Antibody Fv variants against acyl carrier protein

The target was acyl carrier protein: MTTTPSQGGSQTAPTAQTAQGSPRELLETTLREIVPDASLDGVSGDADLRETFELDSLDFVELVERLGKRAGFRIEDDDADQLRTINTATAFLSRGMRRTG

The starting Fv, numbered sequentially along each chain, was: VH: EVQLVQSGAEVKKPGSSVKVSCKASGGLSSNYVISWVRQAPGQGLEWMGGILLPLDLINYAQKFQGRVTITADESTSTAYMELSSLRSEDTAVYYCARAPKRHSSDDTTSHSWGQGTLVTVSS VL: NFMLTQPHSVSESPGKTVTISCTRSSGNIGYADVYWYQQRPGSAPTTVIYRNTNRPSGVPDRFSGSIDSSSNSASLTISGLKTEDEADYYCQSNRATSIHYVFGGGTKLTVL

Backbone model:
């Protein structure tokens, strides 16, 4: 059948193995475990995540622990600045996930 | 108002283990960190380790790595700290403490401390 | 790992103001929260400041907390000092990225 779909405009539904492939998707999924109605839609890539989602320091620690577990690498204190915004966090996660791959 | 009630004082011999319990009267509801902190006679507060209950994520201070085990039983609303290979220097009051965080299911905004458990290690 | 450094002791007269400092050796103090605890002899600690500047219910408004990012430090200020404020005071903070808490060494406040 068609060159399709994956054939066609239909692909295999995102499975557990693909749900964590994108750093942005990983970030959003993880944020929702802390702030259930969180969405990155409409949030500037330069907006501060702590301020945008009203995370206190323990919320941020939880976010980091959950991100490290999902991404498969340890996130350290020196990395905290890189998790400040969507743009810096996704770039950081992308680099860390490639190094462990 | 959440209260933390700890098990009673213990006298232990060097080389043995002690397990201290910490029961939360309002439950161990998700989204809390339970910390274990000790204080030797005349000394300051020393963090031993803690557990982030939603994830069962545990971390220990390097000084106690390998000797301390922290667990929690949500069905009985009780956290535990076990310290093995006891030495006389482990004589201290052991506290559990509960830190709230902003995105949690509980409404408390303050840190709660248990009453302390004196552990005396005597040769 | 980081350390929190407090003065060993401070003293001041009733009615005056005292400030207890808490300086973080590494990592940005602004990426964590600072808590302050009061401990009277023979008692468990009690919280007087949480999340840098907030007072729990029942703590008098003469207790205040602040953060100074330029010096990487926090401060507990007690105004209108009373003899009942005589106690040990500890700061506590956490790593930005994991469950790991550090206490300062404690400050003995004497009210003369």
């Amino acid at each position: 059948m068609t060159t399709t779909p994956s054939q066609g405009g239909s692909q295999t539904a995102p499975t557990a193995q693909t749900a964590q492939g994108s750093p942005r998707e990983l970030l959003e999924t993880t944020l929702r475990e802390i702030v259930p109605d969180a969405s990155l839609d409409g949030v500037s890539g330069d907006a501060d995540l702590r301020e945008t989602f009203e995370l206190d320091s323990l919320d941020f620690v939880e976010l980091v622990e959950r991100l490290g577990k999902r991404a498969g690498f340890r996130i350290e204190d020196d990395d905290a600045d890189q998790l400040r915004t969507i743009n810096t966090a996704t770039a950081f996660l992308s680099r860390g996930m490639r190094r462990t791959g | 108002e959440v209260q933390l009630v700890q098990s009673g004082a213990e006298v232990k011999k060097p080389g043995s283990s002690v397990k201290v319990s910490c029961k939360a009267s309002g439950g161990l509801s998700s989204n809390y960190v339970i910390s274990w902190v000790r204080q030797a006679p005349g000394q300051g507060l020393e963090w031993m380790g803690g557990i982030l209950l939603p994830l069962d994520l545990i971390n220990y201070a390097q000084k106690f790595q390998g000797r301390v085990t922290i667990t929690a039983d949500e069905s009985t609303s009780t956290a535990y700290m076990e310290l093995s290979s006891l030495r006389s220097e482990d004589t201290a009051v052991y506290y559990c403490a509960r830190a709230p965080k902003r995105h949690s299911s509980d409404d408390t905004t303050s840190h709660s401390w248990g009453q302390g458990t004196l552990v005396t290690v005597s040769s | 790992n980081f350390m929190l450094t407090q003065p060993h002791s401070v003293s001041e007269s009733p009615g005056k103001t005292v400030t207890i400092s808490c300086t973080r050796s590494s990592g940005n103090i602004g990426y964590a929260d600072v808590y302050w605890y009061q401990q009277r002899p023979g008692s468990a600690p009690t919280t007087v400041i949480y999340r840098n500047t907030n007072r729990p219910s029942g703590v008098p408004d003469r207790f205040s907390g602040s953060i100074d990012s330029s010096s990487n430090s926090a401060s507990l200020t007690i105004s209108g000092l009373k003899t009942e404020d005589e106690a040990d005071y500890y700061c506590q903070s956490n790593r930005a990225t994991s469950i790991h808490y550090v206490f300062g060494g404690g400050t003995k406040l004497t009210v003369l």

All structures and binding effects here were computed, and none was checked by experiment.

Changing heavy-chain leucine 55 to asparagine was flagged as probably neutral for predicted affinity. In CDR-H2, the leucine had only grazed target Glu65 and Arg66, while the asparagine hydrogen bonded to target Glu62 and Arg66. Those bonds may only have repaid the cost of taking the amide out of water. The starting design remained the template, the best design so far and the basis for the next mutant.

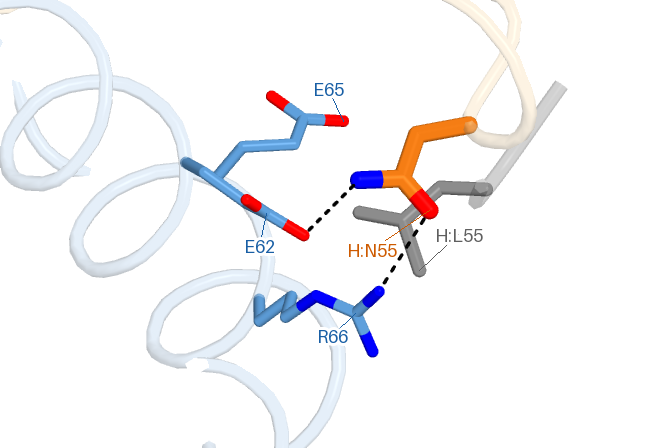
Heavy-chain leucine 55 to asparagine near target Glu62, Glu65 and Arg66, with the old side chain gray, the new one orange and target residues blue. These views use one predicted model apiece and draw its polar contacts as dashes; the text counts only contacts that most of the models share.

A mutant combining heavy-chain proline 54 to glycine with light-chain tyrosine 31 to arginine was judged equivalent to the template in predicted binding. Neither residue at heavy-chain 54 made steady target contact. In CDR-L1, the arginine kept the backbone hydrogen bond to target Arg50 and replaced the tyrosine's packing and hydrogen bond at target Asp81 with a salt bridge, possibly an even trade. Neither change was kept.

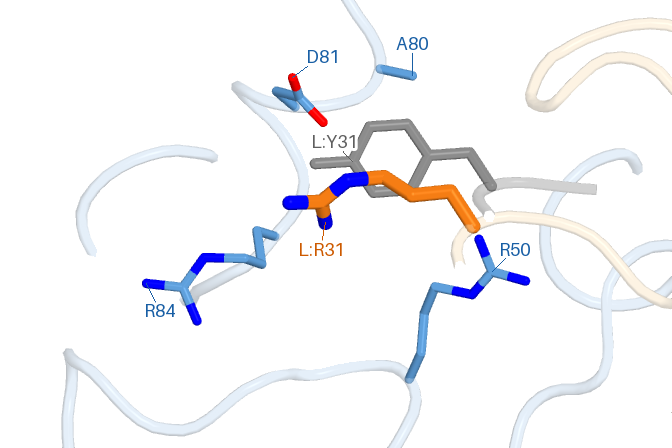
Light-chain tyrosine 31 to arginine near target Arg50, Ala80, Asp81 and Arg84.

Built into the template, light-chain asparagine 94 to leucine tightened predicted binding. This CDR-L3 position gave up a hydrogen bond to target Ser57 and rested against that residue instead. A nonpolar side chain of this reach may fit the spot while costing less to bury than an amide. This mutant became the template.

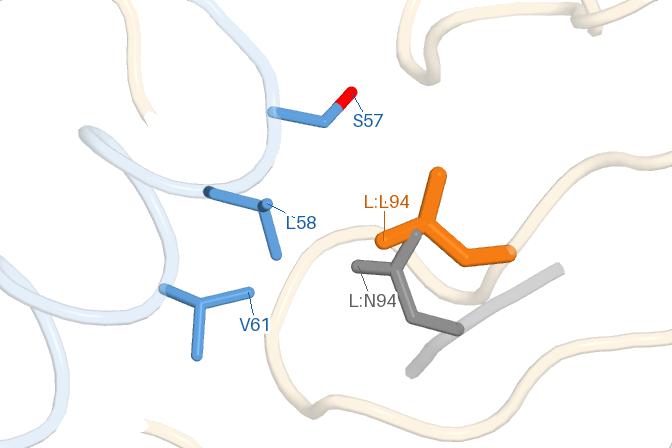
Light-chain asparagine 94 to leucine near target Ser57, Leu58 and Val61.

With light-chain leucine 94 to proline, the Fv was predicted to bind worse. The leucine's contact with target Ser57 dwindled to a faint touch. Being nonpolar was apparently not enough, perhaps because proline reaches less far and constrains the backbone. Leucine stayed.

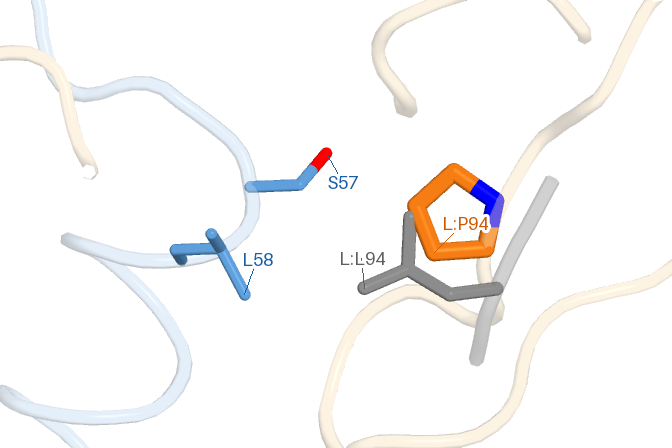
Light-chain leucine 94 to proline near target Ser57 and Leu58.

Heavy-chain proline 100 to valine plus heavy-chain serine 110 to proline gave a binder expected to be tighter than the template. In CDR-H3, position 100 only brushed target Asp56 and Leu58 before and after, and position 110 had no steady contact either way. Elsewhere, heavy-chain Pro54 settled against target Glu62 and light-chain Ile99 against target Val61, while heavy-chain Arg102 lost its salt bridge to target Glu54. That suggested an indirect effect through loop shape, though this mutant could not separate the two changes. Both were carried forward.

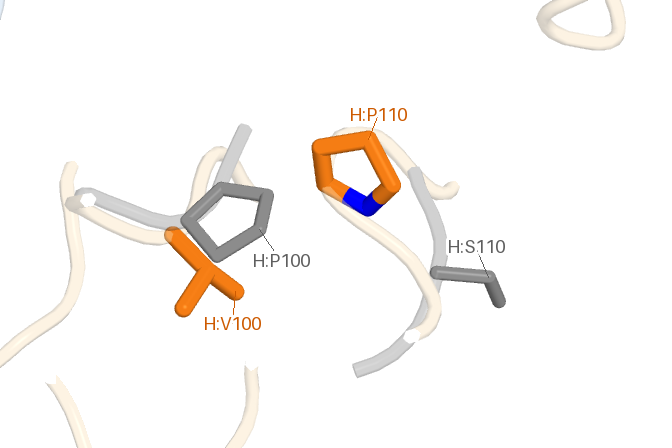
Heavy-chain proline 100 to valine and serine 110 to proline, with no target residue close enough to draw.

Light-chain arginine 95 to histidine with light-chain isoleucine 99 to leucine registered as making little difference to predicted affinity. In CDR-L3, the histidine still lay against target Asp77 but lacked the arginine's salt bridge. The leucine only skimmed target Leu58 and Val61, where the isoleucine had packed against Val61. Heavy-chain Pro54 and Leu55 also lost their packing with target Glu62 and Glu65, respectively. The contacts did not explain why these losses were tolerated, and the template was unchanged.

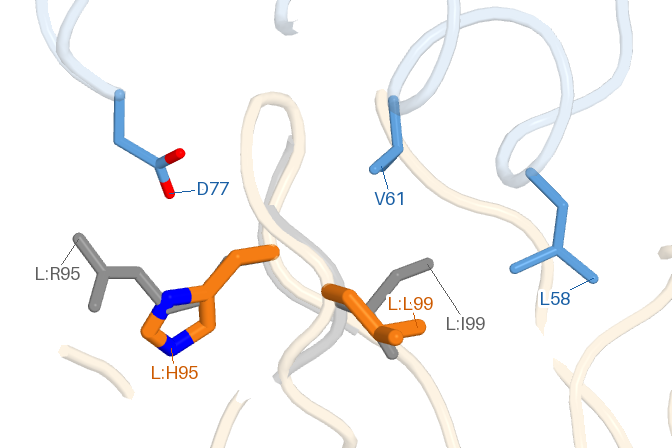
Light-chain arginine 95 to histidine and isoleucine 99 to leucine near target Leu58, Val61 and Asp77.

A mutant pairing light-chain aspartate 33 to phenylalanine with light-chain serine 98 to arginine was judged far worse than the template in predicted binding. Despite the like charge of target Asp56 nearby, the CDR-L1 aspartate had hydrogen bonded to the side chain and backbone of target Ser57. The phenylalanine leaned on Asp56 and held Ser57 only through its own backbone. At position 98, the serine's light contacts gave way to a salt bridge with target Glu76, close to the positive charge of target Arg74.

Light-chain Leu94 gained contact with target Leu58, but hydrogen bonds from heavy-chain His103 to target Asp59 and from light-chain Tyr31 to target Asp81 disappeared. Disrupted bonding around Ser57 was a plausible cause, although neither change was tested alone. Both were dropped.

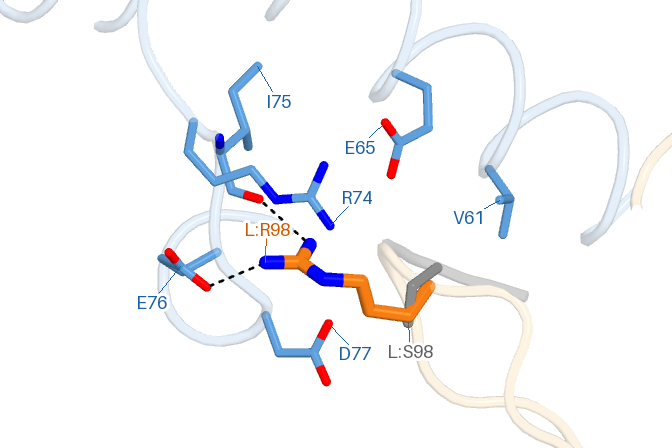
Light-chain serine 98 to arginine near target Val61, Glu65, Arg74, Glu76 and Asp77.

Introducing heavy-chain aspartate 106 to serine preserved predicted binding. Neither residue at this CDR-H3 position held a steady target contact, which probably explained why removing a negative charge did little even against an acidic target. The template kept its aspartate.

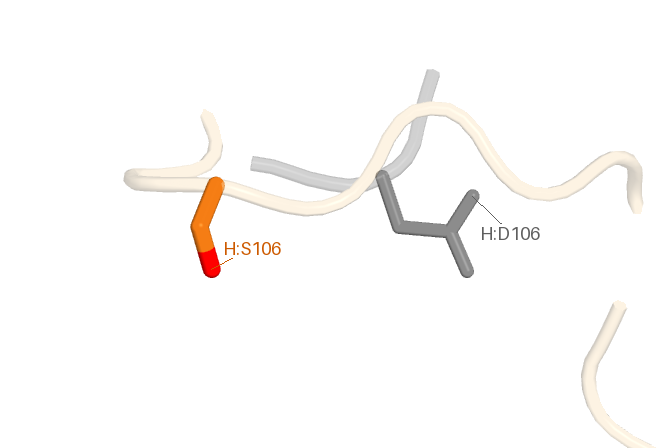
Heavy-chain aspartate 106 to serine, with the old binder overlaid on the new pose and no target residue close enough to draw.

With heavy-chain leucine 57 to valine and light-chain threonine 97 to arginine, the modeled interface bound worse. The CDR-H2 valine met target Glu65 as the leucine had. In CDR-L3, the threonine had hydrogen bonded to both the side chain and backbone of target Asp77. The arginine substituted a salt bridge there and a hydrogen bond to the backbone of target Ile75. Light-chain Tyr31 also lost its hold on target Asp81, and light-chain Asp33 lost a hydrogen bond to target Ser57. The long arginine may have unsettled the light chain, but the valine's share was unknown. Neither was kept.

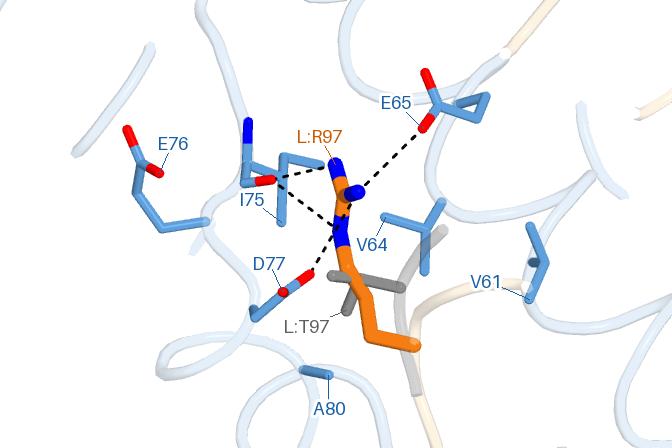
Light-chain threonine 97 to arginine near target Val64, Ile75, Glu76, Asp77 and Ala80.

Heavy-chain leucine 57 to glutamate gave a binder expected to be on par with the template. Where the leucine had rested against target Glu65, the glutamate put a like charge near it but also formed a salt bridge with target Lys69. Attraction and repulsion may have roughly canceled. Leucine was retained.

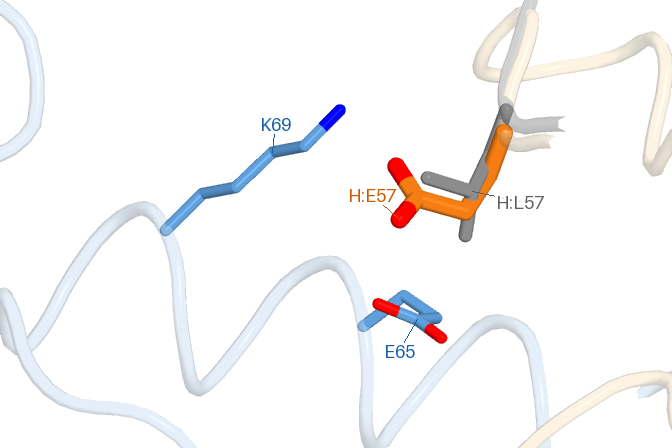
Heavy-chain leucine 57 to glutamate near target Glu65 and Lys69.

Light-chain threonine 97 to phenylalanine was flagged as a predicted affinity loss. The ring lay against target Phe60 and Ala80, but the threonine's hydrogen bonds to target Asp77 were gone, as was its packing with target Val64 and Glu76. Light-chain Arg95 no longer packed against Asp77, light-chain Tyr31 lost its hydrogen bond to target Asp81, and heavy-chain Leu55 replaced heavy-chain Pro54 against target Glu62. This single change suggested that the site suited a small hydrogen-bonding side chain, consistent with the arginine mutant. Threonine stayed.

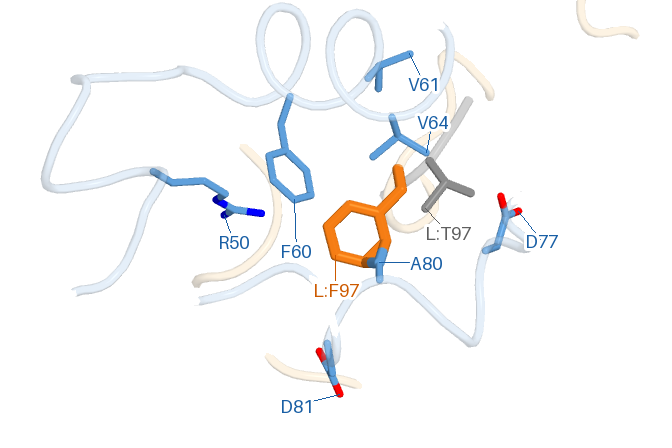
Light-chain threonine 97 to phenylalanine near target Phe60, Val64, Asp77 and Ala80.

The light-chain serine 98 to threonine mutant was judged equivalent to the template in computed binding. The serine had glancing contacts with target Val61, Glu65 and Asp77, and the threonine with Val61 and Asp77. Light-chain Leu94 picked up contact with target Leu58, but the added methyl group itself seemed to find little to engage. The change was not adopted.

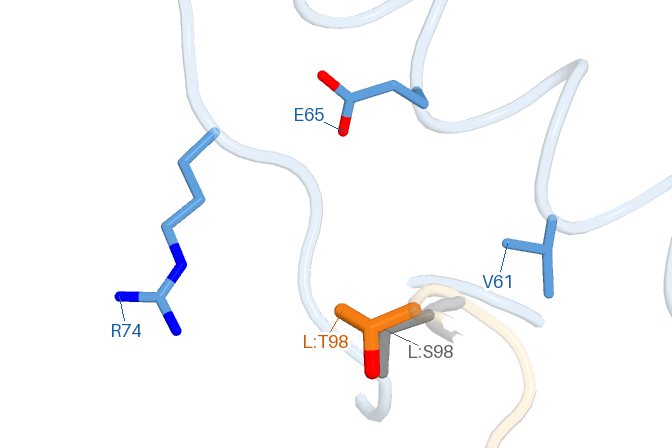
Light-chain serine 98 to threonine near target Val61, Glu65 and Arg74.

Made in the template, heavy-chain valine 100 to proline loosened predicted binding. Both residues only brushed target Asp56 and Leu58, and heavy-chain Arg102 even regained its salt bridge to target Glu54, so the contacts did not explain the loss. Because heavy-chain Pro110 remained, this reversal showed that the valine mattered in its own right, perhaps by allowing a CDR-H3 backbone shape that proline restricts. Valine was kept.

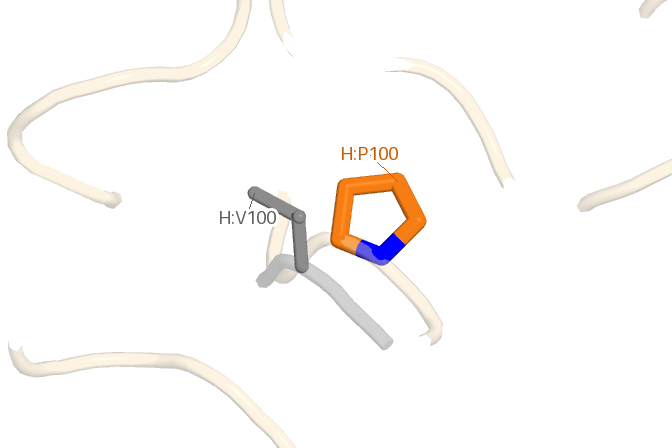
Heavy-chain valine 100 to proline, with no target residue close enough to draw.

With light-chain glycine 30 to aspartate, the Fv was predicted to bind about the same. The CDR-L1 glycine had just grazed target Arg50, and the aspartate made no steady contact, so its charge apparently found no partner. The template stayed as it was.

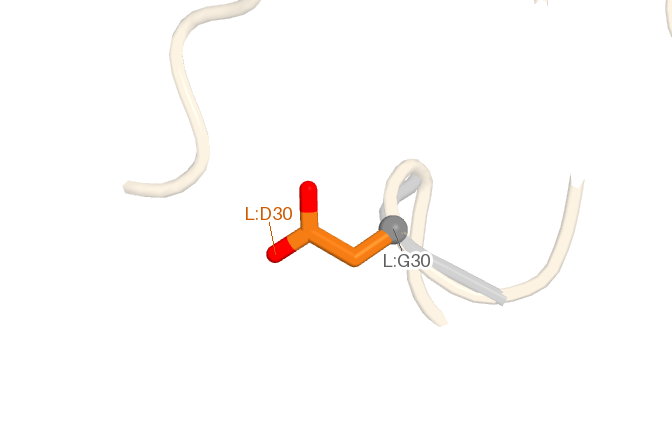
Light-chain glycine 30 to aspartate, with no target residue close enough to draw.

Heavy-chain proline 54 to valine gave a binder expected to be tighter than the template. Both residues sat against target Glu62, but now heavy-chain Leu55 did too. Heavy-chain Arg102 recovered its salt bridge to target Glu54, while light-chain Ile99 lost its packing with target Val61. Valine may have relaxed CDR-H2 while keeping a nonpolar side chain. Glycine, which has none, had brought no gain, although it was tried alongside another change in an earlier template. Valine was carried forward.

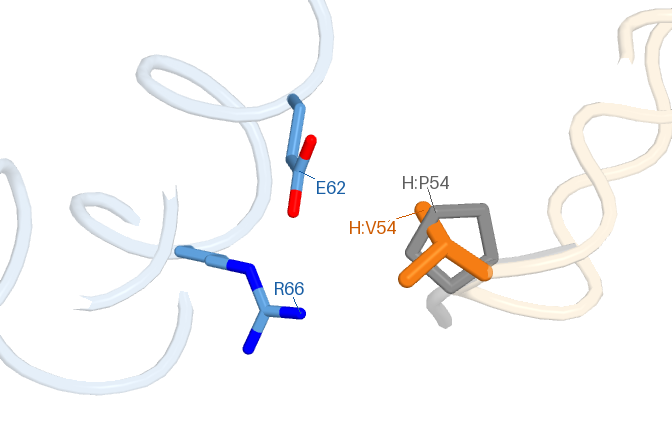
Heavy-chain proline 54 to valine near target Glu62 and Arg66.

That mutant was the best design overall, with predicted binding far better than the start, from which it differed by heavy-chain Val54, Val100 and Pro110 and light-chain Leu94.

Its sequence was: VH: EVQLVQSGAEVKKPGSSVKVSCKASGGLSSNYVISWVRQAPGQGLEWMGGILLVLDLINYAQKFQGRVTITADESTSTAYMELSSLRSEDTAVYYCARAVKRHSSDDTTPHSWGQGTLVTVSS VL: NFMLTQPHSVSESPGKTVTISCTRSSGNIGYADVYWYQQRPGSAPTTVIYRNTNRPSGVPDRFSGSIDSSSNSASLTISGLKTEDEADYYCQSLRATSIHYVFGGGTKLTVL

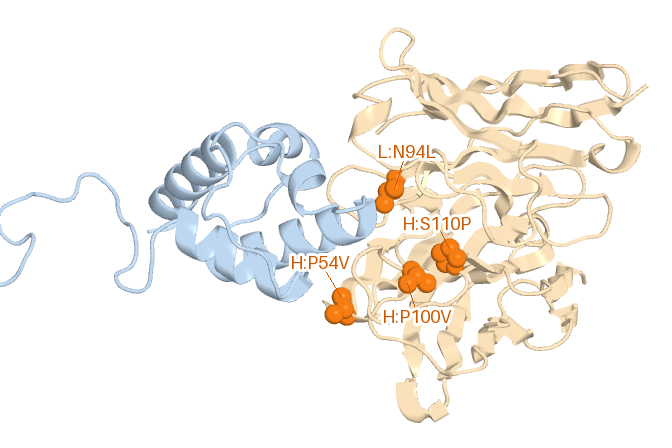
The final complex, with the target pale blue, the binder pale orange and side chains that differ from the start as orange spheres.

Overall, the predictions favored a binder that met this acidic surface with positive charges and well-placed hydrogen bonds. Heavy-chain Lys101 paired with target Asp59 and Glu62, heavy-chain Arg102 with target Glu54, and light-chain Arg51 with target Asp56. Heavy-chain His103 nestled against target Ile34, Val35 and Leu55 while bonding to the target backbone, and heavy-chain Val33 covered target Leu58. None of these was varied, so their importance was inferred from contacts alone. Light-chain Arg95 paired with target Asp77 but appeared replaceable by histidine.

Among the varied positions, the predictions favored small polar side chains at light-chain Thr97, facing target Asp77, and probably light-chain Asp33, facing target Ser57. They favored branched nonpolar residues over proline at light-chain 94 (leucine) and heavy-chain 54 and 100 (valine), while the contribution of heavy-chain Pro110 was never isolated. They argued against bulky replacements at the two polar sites, and gave no reason to add charges or hydrogen bonds at tolerant positions such as heavy-chain 55 and 57 or light-chain 30.